# Fitting a nanobody to a MoaF-like domain

The nanobody covers a patch of strands and loops on a MoaF-like domain-containing protein from Bacteroidota. The strands offer leucine and isoleucine side chains beside a glutamate, while the loops present tyrosines, an asparagine and acidic groups.

Target sequence: MKKVIFIIMILTTIISCKNQNESKDELTEMEKGRPKETVSLSGKSFEYNYGDYVYEVNFKSETTLHWKCVKGNEKGREADETYSKQKLNNYTLFISWVEEDGLGVSQVINLKNNTVNTFLKIGKEIIPIAGTIHELQKLDE

Starting nanobody: QVQLVESGGGLVQAEGSLRLSCLVSGDSLNSIFRGWYRQAPGKQREFVARIFLSGSIEYADSVRGRFTISKDNSKKTLYLQMGSLQPEDTAVYYCRLFDGRDYWGQGTQVTVSS

Structure prediction before any mutation:
Amino acid sequence: MKKVIFIIMILTTIISCKNQNESKDELTEMEKGRPKETVSLSGKSFEYNYGDYVYEVNFKSETTLHWKCVKGNEKGREADETYSKQKLNNYTLFISWVEEDGLGVSQVINLKNNTVNTFLKIGKEIIPIAGTIHELQKLDE
Amino acid sequence: QVQLVESGGGLVQAEGSLRLSCLVSGDSLNSIFRGWYRQAPGKQREFVARIFLSGSIEYADSVRGRFTISKDNSKKTLYLQMGSLQPEDTAVYYCRLFDGRDYWGQGTQVTVSS
Repeated sequence: MKKVIFIIMILTTIISCKNQNESKDELTEMEKGRPKETVSLSGKSFEYNYGDYVYEVNFKSETTLHWKCVKGNEKGREADETYSKQKLNNYTLFISWVEEDGLGVSQVINLKNNTVNTFLKIGKEIIPIAGTIHELQKLDE
Repeated sequence: QVQLVESGGGLVQAEGSLRLSCLVSGDSLNSIFRGWYRQAPGKQREFVARIFLSGSIEYADSVRGRFTISKDNSKKTLYLQMGSLQPEDTAVYYCRLFDGRDYWGQGTQVTVSS
């Protein structure tokens, strides 16, 4: 009789600990108040499809990327860029760079919805463009 | 290489109309945007109208309702239909194309007499 009560008490404790750990993990992430670093672009390539213009973007590191125009008027143009990023959440990144000619590029990429929204800064003008984004895999090539 | 050649400028009386054309030569049939800008004597070049990749159109407030931008890809031409012209519209009008690089035409003079 007493041993059965002890076993039940242990099982209740185990279940309670598991629930606390799951809740604690969720709260810890929320309490930090910042996106996780689990979404990394480094070593990945993406297709940016703006319609009549399509780019392949290779994120070479956490601070460098290479882009190449594969469709549109500048097909065959490519360059390396130094970029900055802010992780907004697990699937959304805010990315920016300035090109050699002074063109500013700022974009929000959403990997859950596969969208890219870009502002181009050309002198004092800001030009919006929008499209889709998807990751290119080695096997997809 | 891309070249832009404007035409259709000239002298017109107030309340008159003109149609500007911009012939795009080279491999730039589609662009991130194309547009018209103008520069009056002693002023900085200013935005007039543009067409984006999406097909969306934007006008400066000073020309909204009077000017219409359009394009014809088969003719490789951008147009600006200018109506209800006023002396304040007197300027050199420039065609612009942006496709990752910035291209400008040499401009066409529009003079609106009172």

Residues are numbered sequentially along each chain, without an antibody numbering scheme. At the start, the binder's Phe33, Phe52 and Phe98 rest on the hydrophobic strands, and its Tyr37, Arg50 and Arg96 surround target Glu125. CDR1 and CDR3 both reach target Tyr53 and Asn73.

All structures and binding changes here are computed predictions for each variant, not measurements. Each variant is made from the best design so far, called the baseline, and compared with it.

## 1. Phe52→Tyr

Problem: What does adding a hydroxyl through Phe52→Tyr do in CDR2?

Solution: Predicted binding is stronger, and Tyr52 joins the baseline. Both rings lie against target Ile127 and Pro128. The hydroxyl finds no evident partner, so the contacts leave the gain unexplained.

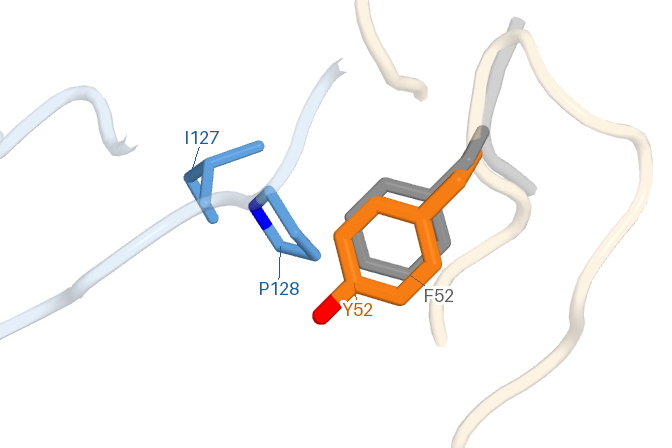
Phe52→Tyr beside target Ile127 and Pro128, with the old side chain gray, the new one orange and target residues blue. These views use one predicted model apiece and draw its polar contacts as dashes; the text counts only contacts that most of the models share.

## 2. Ser28→Asp

Problem: How does CDR1 respond to the negative charge of Ser28→Asp?

Solution: The variant scores below the baseline and is dropped. Ser28 only grazes target Asn73. With aspartate, the binder cannot be placed reliably, so the structural cause is unknown.

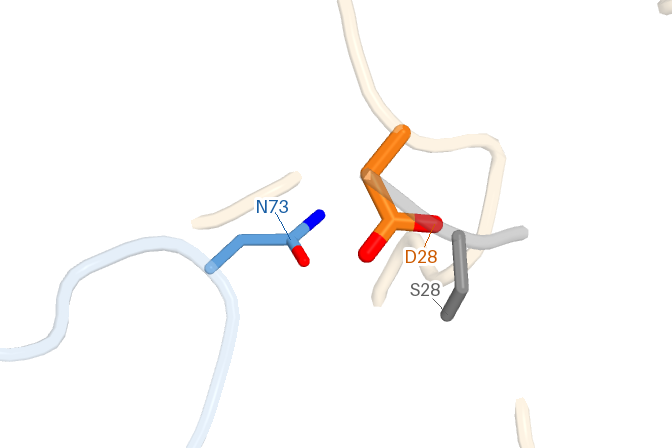
Ser28→Asp near target Asn73.

## 3. Arg34→Ile and Asp99→Ser

Problem: What happens when Arg34→Ile in CDR1 and Asp99→Ser in CDR3 each remove a charge?

Solution: The modelled interface improves greatly, and both mutations are kept. Neither residue at position 34 touches the target consistently. Asp99 lies against target Tyr53 and Asn73; serine keeps the Asn73 contact and makes a backbone hydrogen bond to Tyr53. Binder Asn30 loses its own bond to that tyrosine, while binder Asp27 reaches Asn73. Removing an acid near target Glu74 may relieve repulsion, but the two mutations' effects cannot be separated.

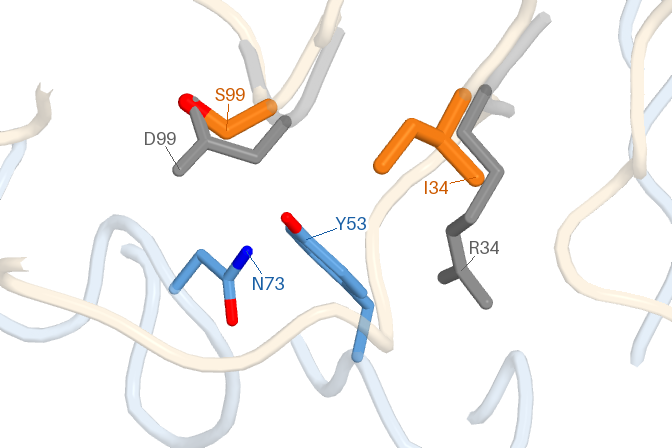
Asp99→Ser and Arg34→Ile with target Tyr53 and Asn73.

## 4. Phe33→Leu and Ser99→His

Problem: How does Phe33→Leu in CDR1 fare alongside Ser99→His in CDR3?

Solution: The pair is expected to hurt, so the baseline stands. Phe33 spans target Ile122 and Ile127, whereas the smaller leucine reaches only Ile127. His99 touches target Tyr53, Asn73 and Glu74 but lacks serine's backbone bond to Tyr53. Either mutation could be responsible.

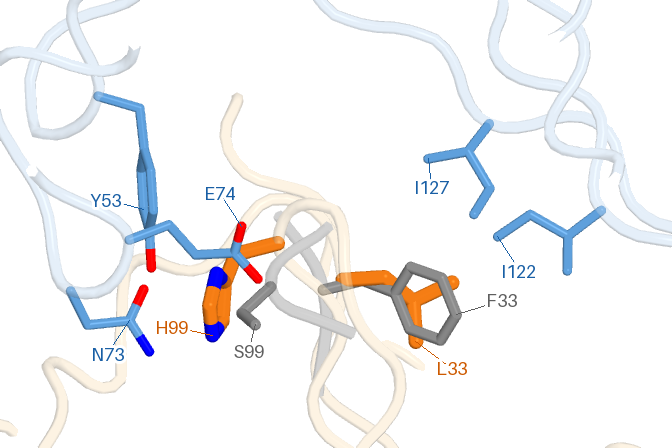
Ser99→His and Phe33→Leu with target Tyr53, Asn73, Glu74, Ile122 and Ile127.

## 5. Ser99→Tyr

Problem: What follows from placing a large ring in CDR3 with Ser99→Tyr?

Solution: Predicted binding is much weaker, and serine stays. Tyr99 presses against target Tyr53, Asn73 and Glu74 without the backbone bond to Tyr53. Binder Ile32 gains target Ile129 while binder Arg50 leaves Ile127, suggesting that the bulky ring shifts the wider fit.

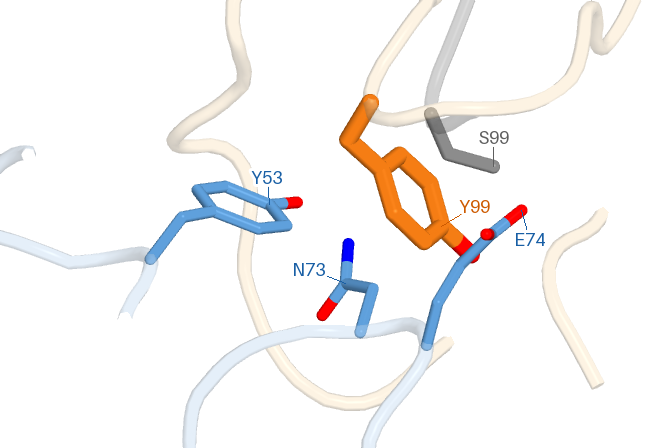
Ser99→Tyr among target Tyr53, Asn73 and Glu74.

## 6. Leu97→Val and Ser99→Glu

Problem: What is the effect of combining Leu97→Val and Ser99→Glu in CDR3?

Solution: They are predicted to destabilize the complex and are discarded. Valine loses Leu97's faint contact with target Asn73. Glu99 hydrogen-bonds to Asn73 but gives up the backbone bond to target Tyr53, and binder Asp27 and Ser28 lose their hold on Asn73. An acid may be poorly suited near target Glu74, though this pair does not isolate it.

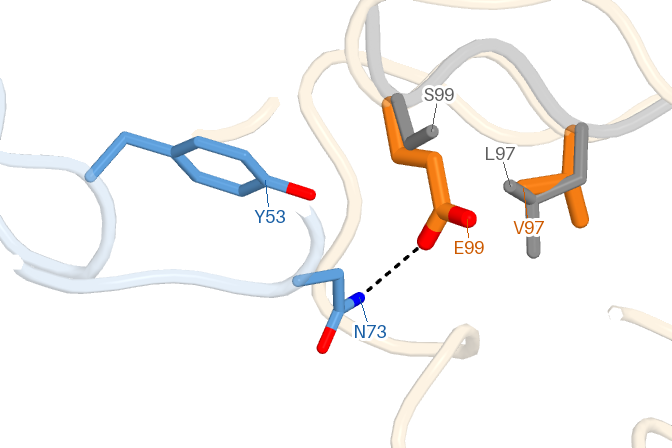
Ser99→Glu and Leu97→Val with target Tyr53 and Asn73.

## 7. Ile32→Glu

Problem: Ile32→Glu makes a hydrophobic CDR1 residue acidic. How does the variant compare?

Solution: Predicted binding is essentially unchanged, and Ile32 remains. Glutamate keeps the contacts with target Tyr53 and Leu120 and adds Ile129, perhaps using its methylene groups. Binder Val2 and Asp27 gain contacts at target Gly72 or Asn73, while Arg50 leaves target Ile127 and Ser99 loses its bond to Tyr53. These changes may cancel.

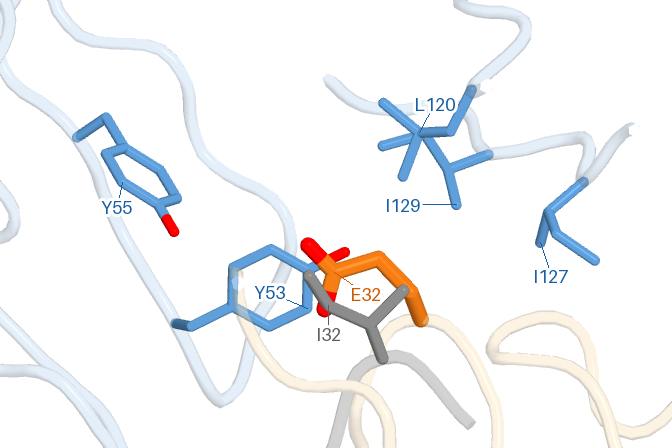
Ile32→Glu with target Tyr53, Tyr55, Leu120, Ile127 and Ile129.

## 8. Ser99→Lys

Problem: What does a positive charge do in CDR3, through Ser99→Lys?

Solution: The modelled interface deteriorates sharply, and the baseline holds. Lysine still touches target Asn73, but the backbone bonds from position 99 to target Tyr53 and from binder Ser28 to Asn73 disappear. Its length may outweigh any attraction to nearby target Glu74.

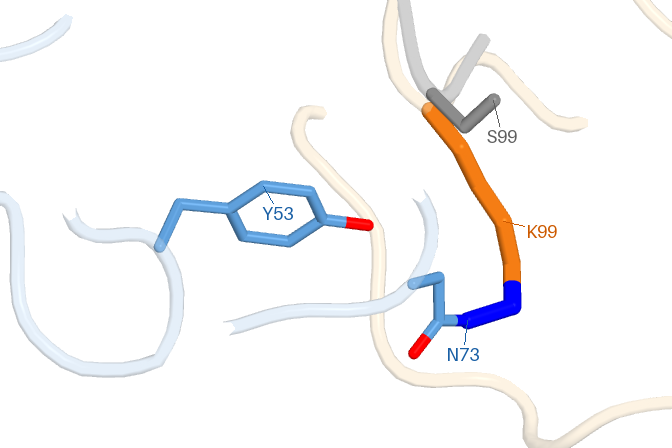
Ser99→Lys beside target Tyr53 and Asn73.

## 9. Leu53→Gly and Ser99→Asp

Problem: What comes of Leu53→Gly in CDR2 together with the CDR3 reversion Ser99→Asp?

Solution: This variant scores far below the baseline and is set aside. Leu53 rests on target Tyr50 and Tyr53, while glycine here makes no lasting contact. Asp99 merely brushes target Tyr53, Asn73, Glu74 and Arg77, without serine's backbone bond. This pair alone cannot distinguish lost packing from renewed charge repulsion.

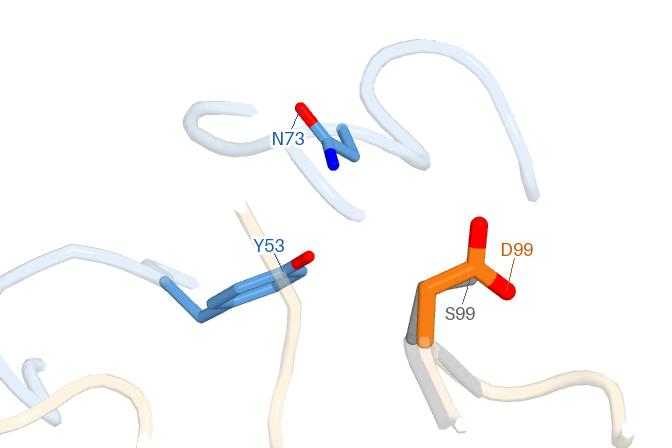
Ser99→Asp beside target Tyr53 and Asn73.

## 10. Ser99→Val and Asp102→Tyr

Problem: How does a less polar CDR3, with Ser99→Val and Asp102→Tyr, perform?

Solution: The mutations are expected to hurt considerably, and neither is kept. In the baseline, Ser99 engages target Tyr53 and Asn73, and Asp102 skims target Ile122. The variant has no dependable modelled position, so its contacts cannot explain the decline.

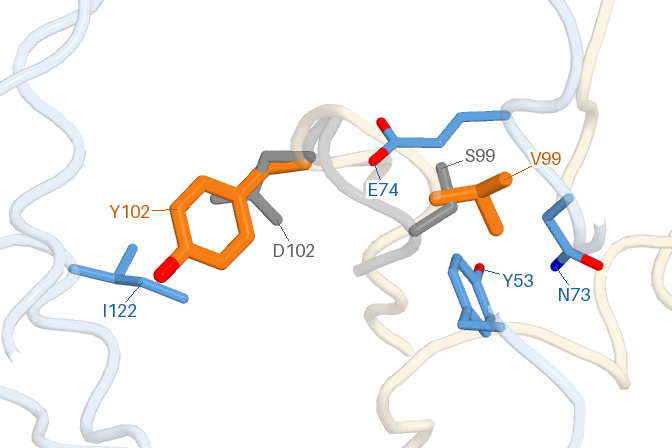
Ser99→Val and Asp102→Tyr, laid onto the earlier design's pose, with target Tyr53, Asn73, Glu74 and Ile122.

## 11. Arg50→Pro

Problem: What does Arg50→Pro change in CDR2?

Solution: Predicted binding becomes far weaker, so arginine stays. Arg50 forms a salt bridge with target Glu125 and lies along Ile127; proline does neither. Proline also restricts the backbone and lacks an amide hydrogen, so local distortion may contribute.

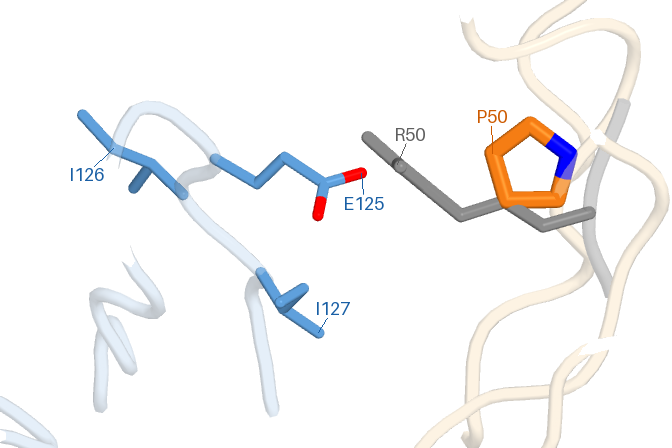
Arg50→Pro with target Glu125, Ile126 and Ile127.

## 12. Ser99→Lys and Arg101→Tyr

Problem: How does Ser99→Lys behave when Arg101→Tyr accompanies it in CDR3?

Solution: The pair scores below the baseline and is not adopted. Lys99 now keeps the backbone bond to target Tyr53 and hydrogen-bonds to Asn73, but binder Asp27 and Ser28 lose contacts with that asparagine. Tyr101 touches target Arg77 without arginine's like charge, which may explain why the decline is milder than with lysine alone.

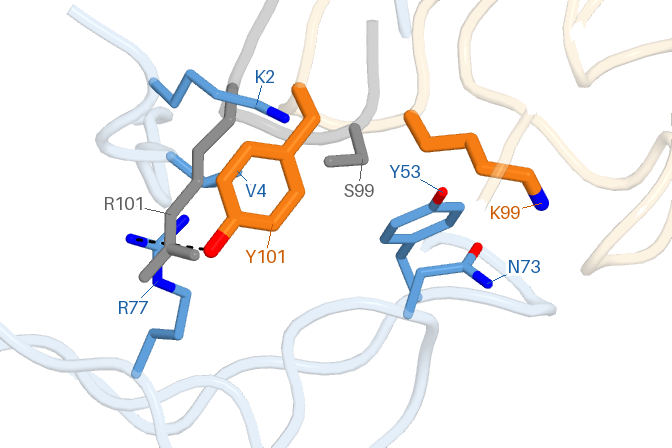
Ser99→Lys and Arg101→Tyr with target Lys2, Val4, Tyr53, Asn73 and Arg77.

## 13. Ser31→Tyr

Problem: What does enlarging a CDR1 side chain through Ser31→Tyr bring?

Solution: The modelled interface deteriorates, and Ser31 is retained. Like serine, tyrosine makes only glancing contact with target Tyr53 and Asn73. Meanwhile binder Ser28 loses its backbone bond to Asn73, so the ring may disturb CDR1 without adding useful packing.

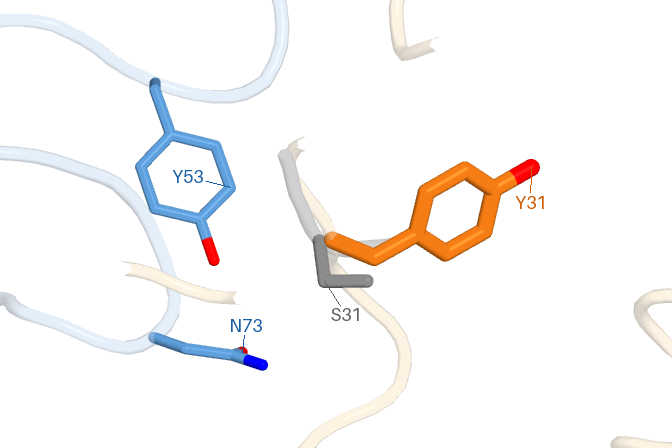
Ser31→Tyr near target Tyr53 and Asn73.

## 14. Leu53→Gly

Problem: What does Leu53→Gly do in CDR2 on its own?

Solution: It is predicted to stabilize the complex and enters the baseline. Leucine's packing against target Tyr50 and Tyr53 gives way to a hydrogen bond between the backbones of Gly53 and target Asp52. Removing the side chain plausibly lets the chains approach more closely.

CDR1 adjusts too: Asn30 gains contacts with target Gly72 and Asn73, Asp27 and Ser28 lose theirs with Asn73, and Ile32 trades target Leu120 for Ile129. The result points to Asp99, alone or combined with glycine, as the liability in variant 9.

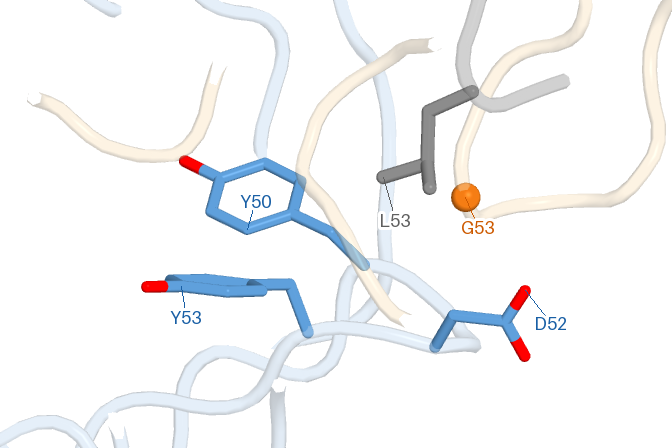
Leu53→Gly with target Tyr50, Asp52 and Tyr53.

## 15. Ser99→Tyr

Problem: With Gly53 now in the binder, how does Ser99→Tyr fare in CDR3?

Solution: Predicted binding is again much weaker, and serine remains. In this baseline, Ser99 hydrogen-bonds to target Asn73, bonds through its backbone to Tyr53, and nestles against Tyr53 and Glu74. A ring may not fit there, but the variant's placement is too uncertain to tell.

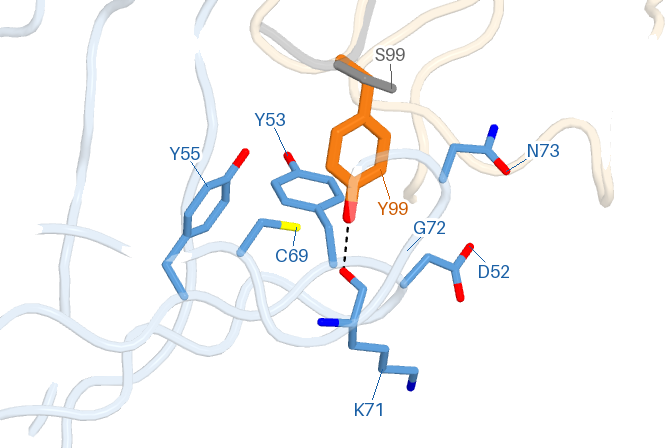
Ser99→Tyr with target Asp52, Tyr53, Tyr55, Cys69, Lys71, Gly72 and Asn73.

## 16. Phe33→Ile and Arg101→Tyr

Problem: What results from pairing Phe33→Ile in CDR1 with Arg101→Tyr in CDR3?

Solution: The modelled interface deteriorates markedly, and both are dropped. Ile33 keeps target Ile127 but misses Ile122, just as leucine does. Tyr101 gains a hydrogen bond to target Arg77 and loses arginine's contact with Glu74. The recurring loss at Ile122 suggests that Phe33's reach matters, although no variant changes it alone.

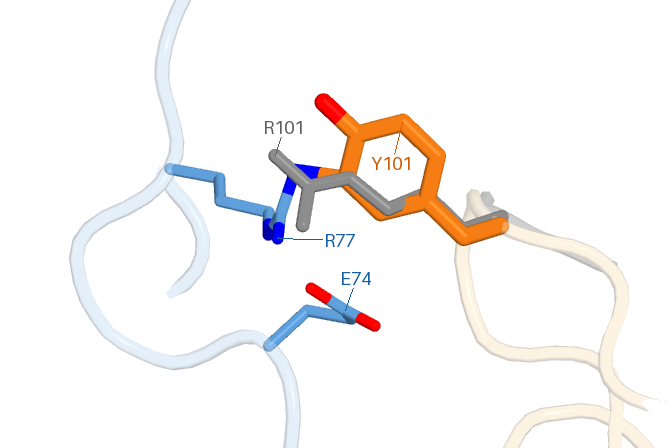
Arg101→Tyr beside target Glu74 and Arg77.

## 17. Ser54→Asn and Arg101→Lys

Problem: What results from pairing Ser54→Asn in CDR2 with Arg101→Lys in CDR3?

Solution: The pair is expected to help and is carried forward. Asn54 preserves serine's backbone-to-backbone bond with target Tyr50 and adds a hydrogen bond to the backbone of target Ala130. Lys101, like arginine, lies against target Glu74 and Arg77, still close to the latter's positive charge. The longer reach of asparagine's amide is a plausible explanation, but lysine may contribute too.

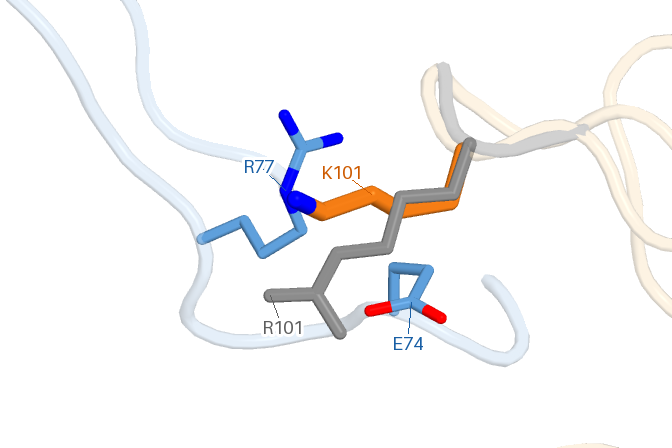
Arg101→Lys beside target Glu74 and Arg77.

## 18. Tyr52→Phe

Problem: What happens when Tyr52→Phe restores the original CDR2 ring?

Solution: The variant scores about level with the baseline, which keeps Tyr52. Either ring covers target Ile127 and Ile129, suggesting that the hydroxyl matters little in this setting. Binder Arg50 loses its salt bridge to target Glu125 without an evident penalty.

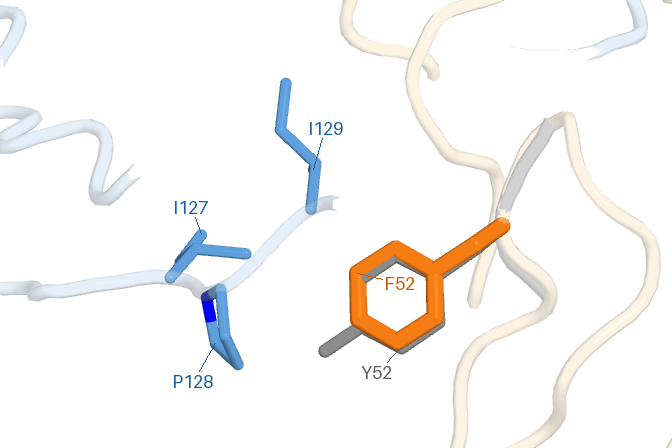
Tyr52→Phe with target Ile127, Pro128 and Ile129.

## The resulting design

Variant 17 is the best overall, with far stronger predicted binding than the start and a confidently modelled interface. It carries Arg34→Ile, Phe52→Tyr, Leu53→Gly, Ser54→Asn, Asp99→Ser and Arg101→Lys.

Final nanobody: QVQLVESGGGLVQAEGSLRLSCLVSGDSLNSIFIGWYRQAPGKQREFVARIYGNGSIEYADSVRGRFTISKDNSKKTLYLQMGSLQPEDTAVYYCRLFSGKDYWGQGTQVTVSS

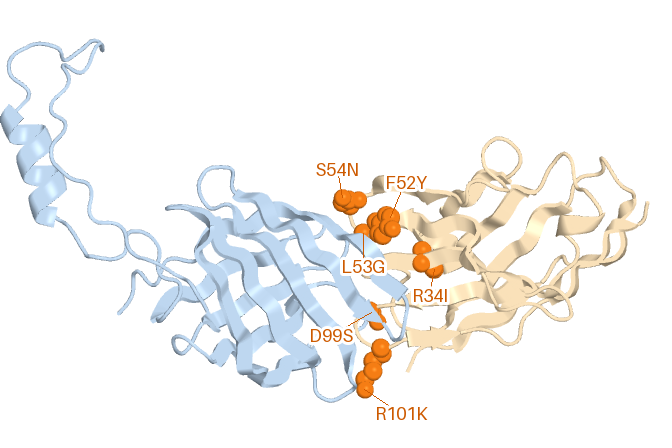
The whole final complex, with the target pale blue, the binder pale orange and side chains that differ from the start as orange spheres.

## What does this target want from a binder?

Over the strands, the predictions favor aromatic side chains. Binder Phe33 spans target Ile122 and Ile127, tyrosine or phenylalanine at 52 covers Ile127 and Ile129, and Phe98, which is never varied, meets Leu103, Leu120 and Ile122. Binder Tyr37, Arg50 and Arg96 supply a hydrogen bond and positive charges for target Glu125.

At the loops, the predictions favor close approach and hydrogen bonding. Binder Gly53 and Asn54 pair with the target's backbone, and Asn30 holds target Asn73. Small, polar serine is the preferred residue at 99: every variant replacing it scores lower, though only tyrosine and lysine are tried alone. Lys101 lies by target Glu74, with its separate contribution unknown.

The predictions argue against bulky or charged residues at binder position 99, proline at 50, aspartate at 28 and tyrosine at 31. More tentatively, because the evidence comes from paired mutations, they also disfavor replacing Phe33's ring with a smaller aliphatic side chain.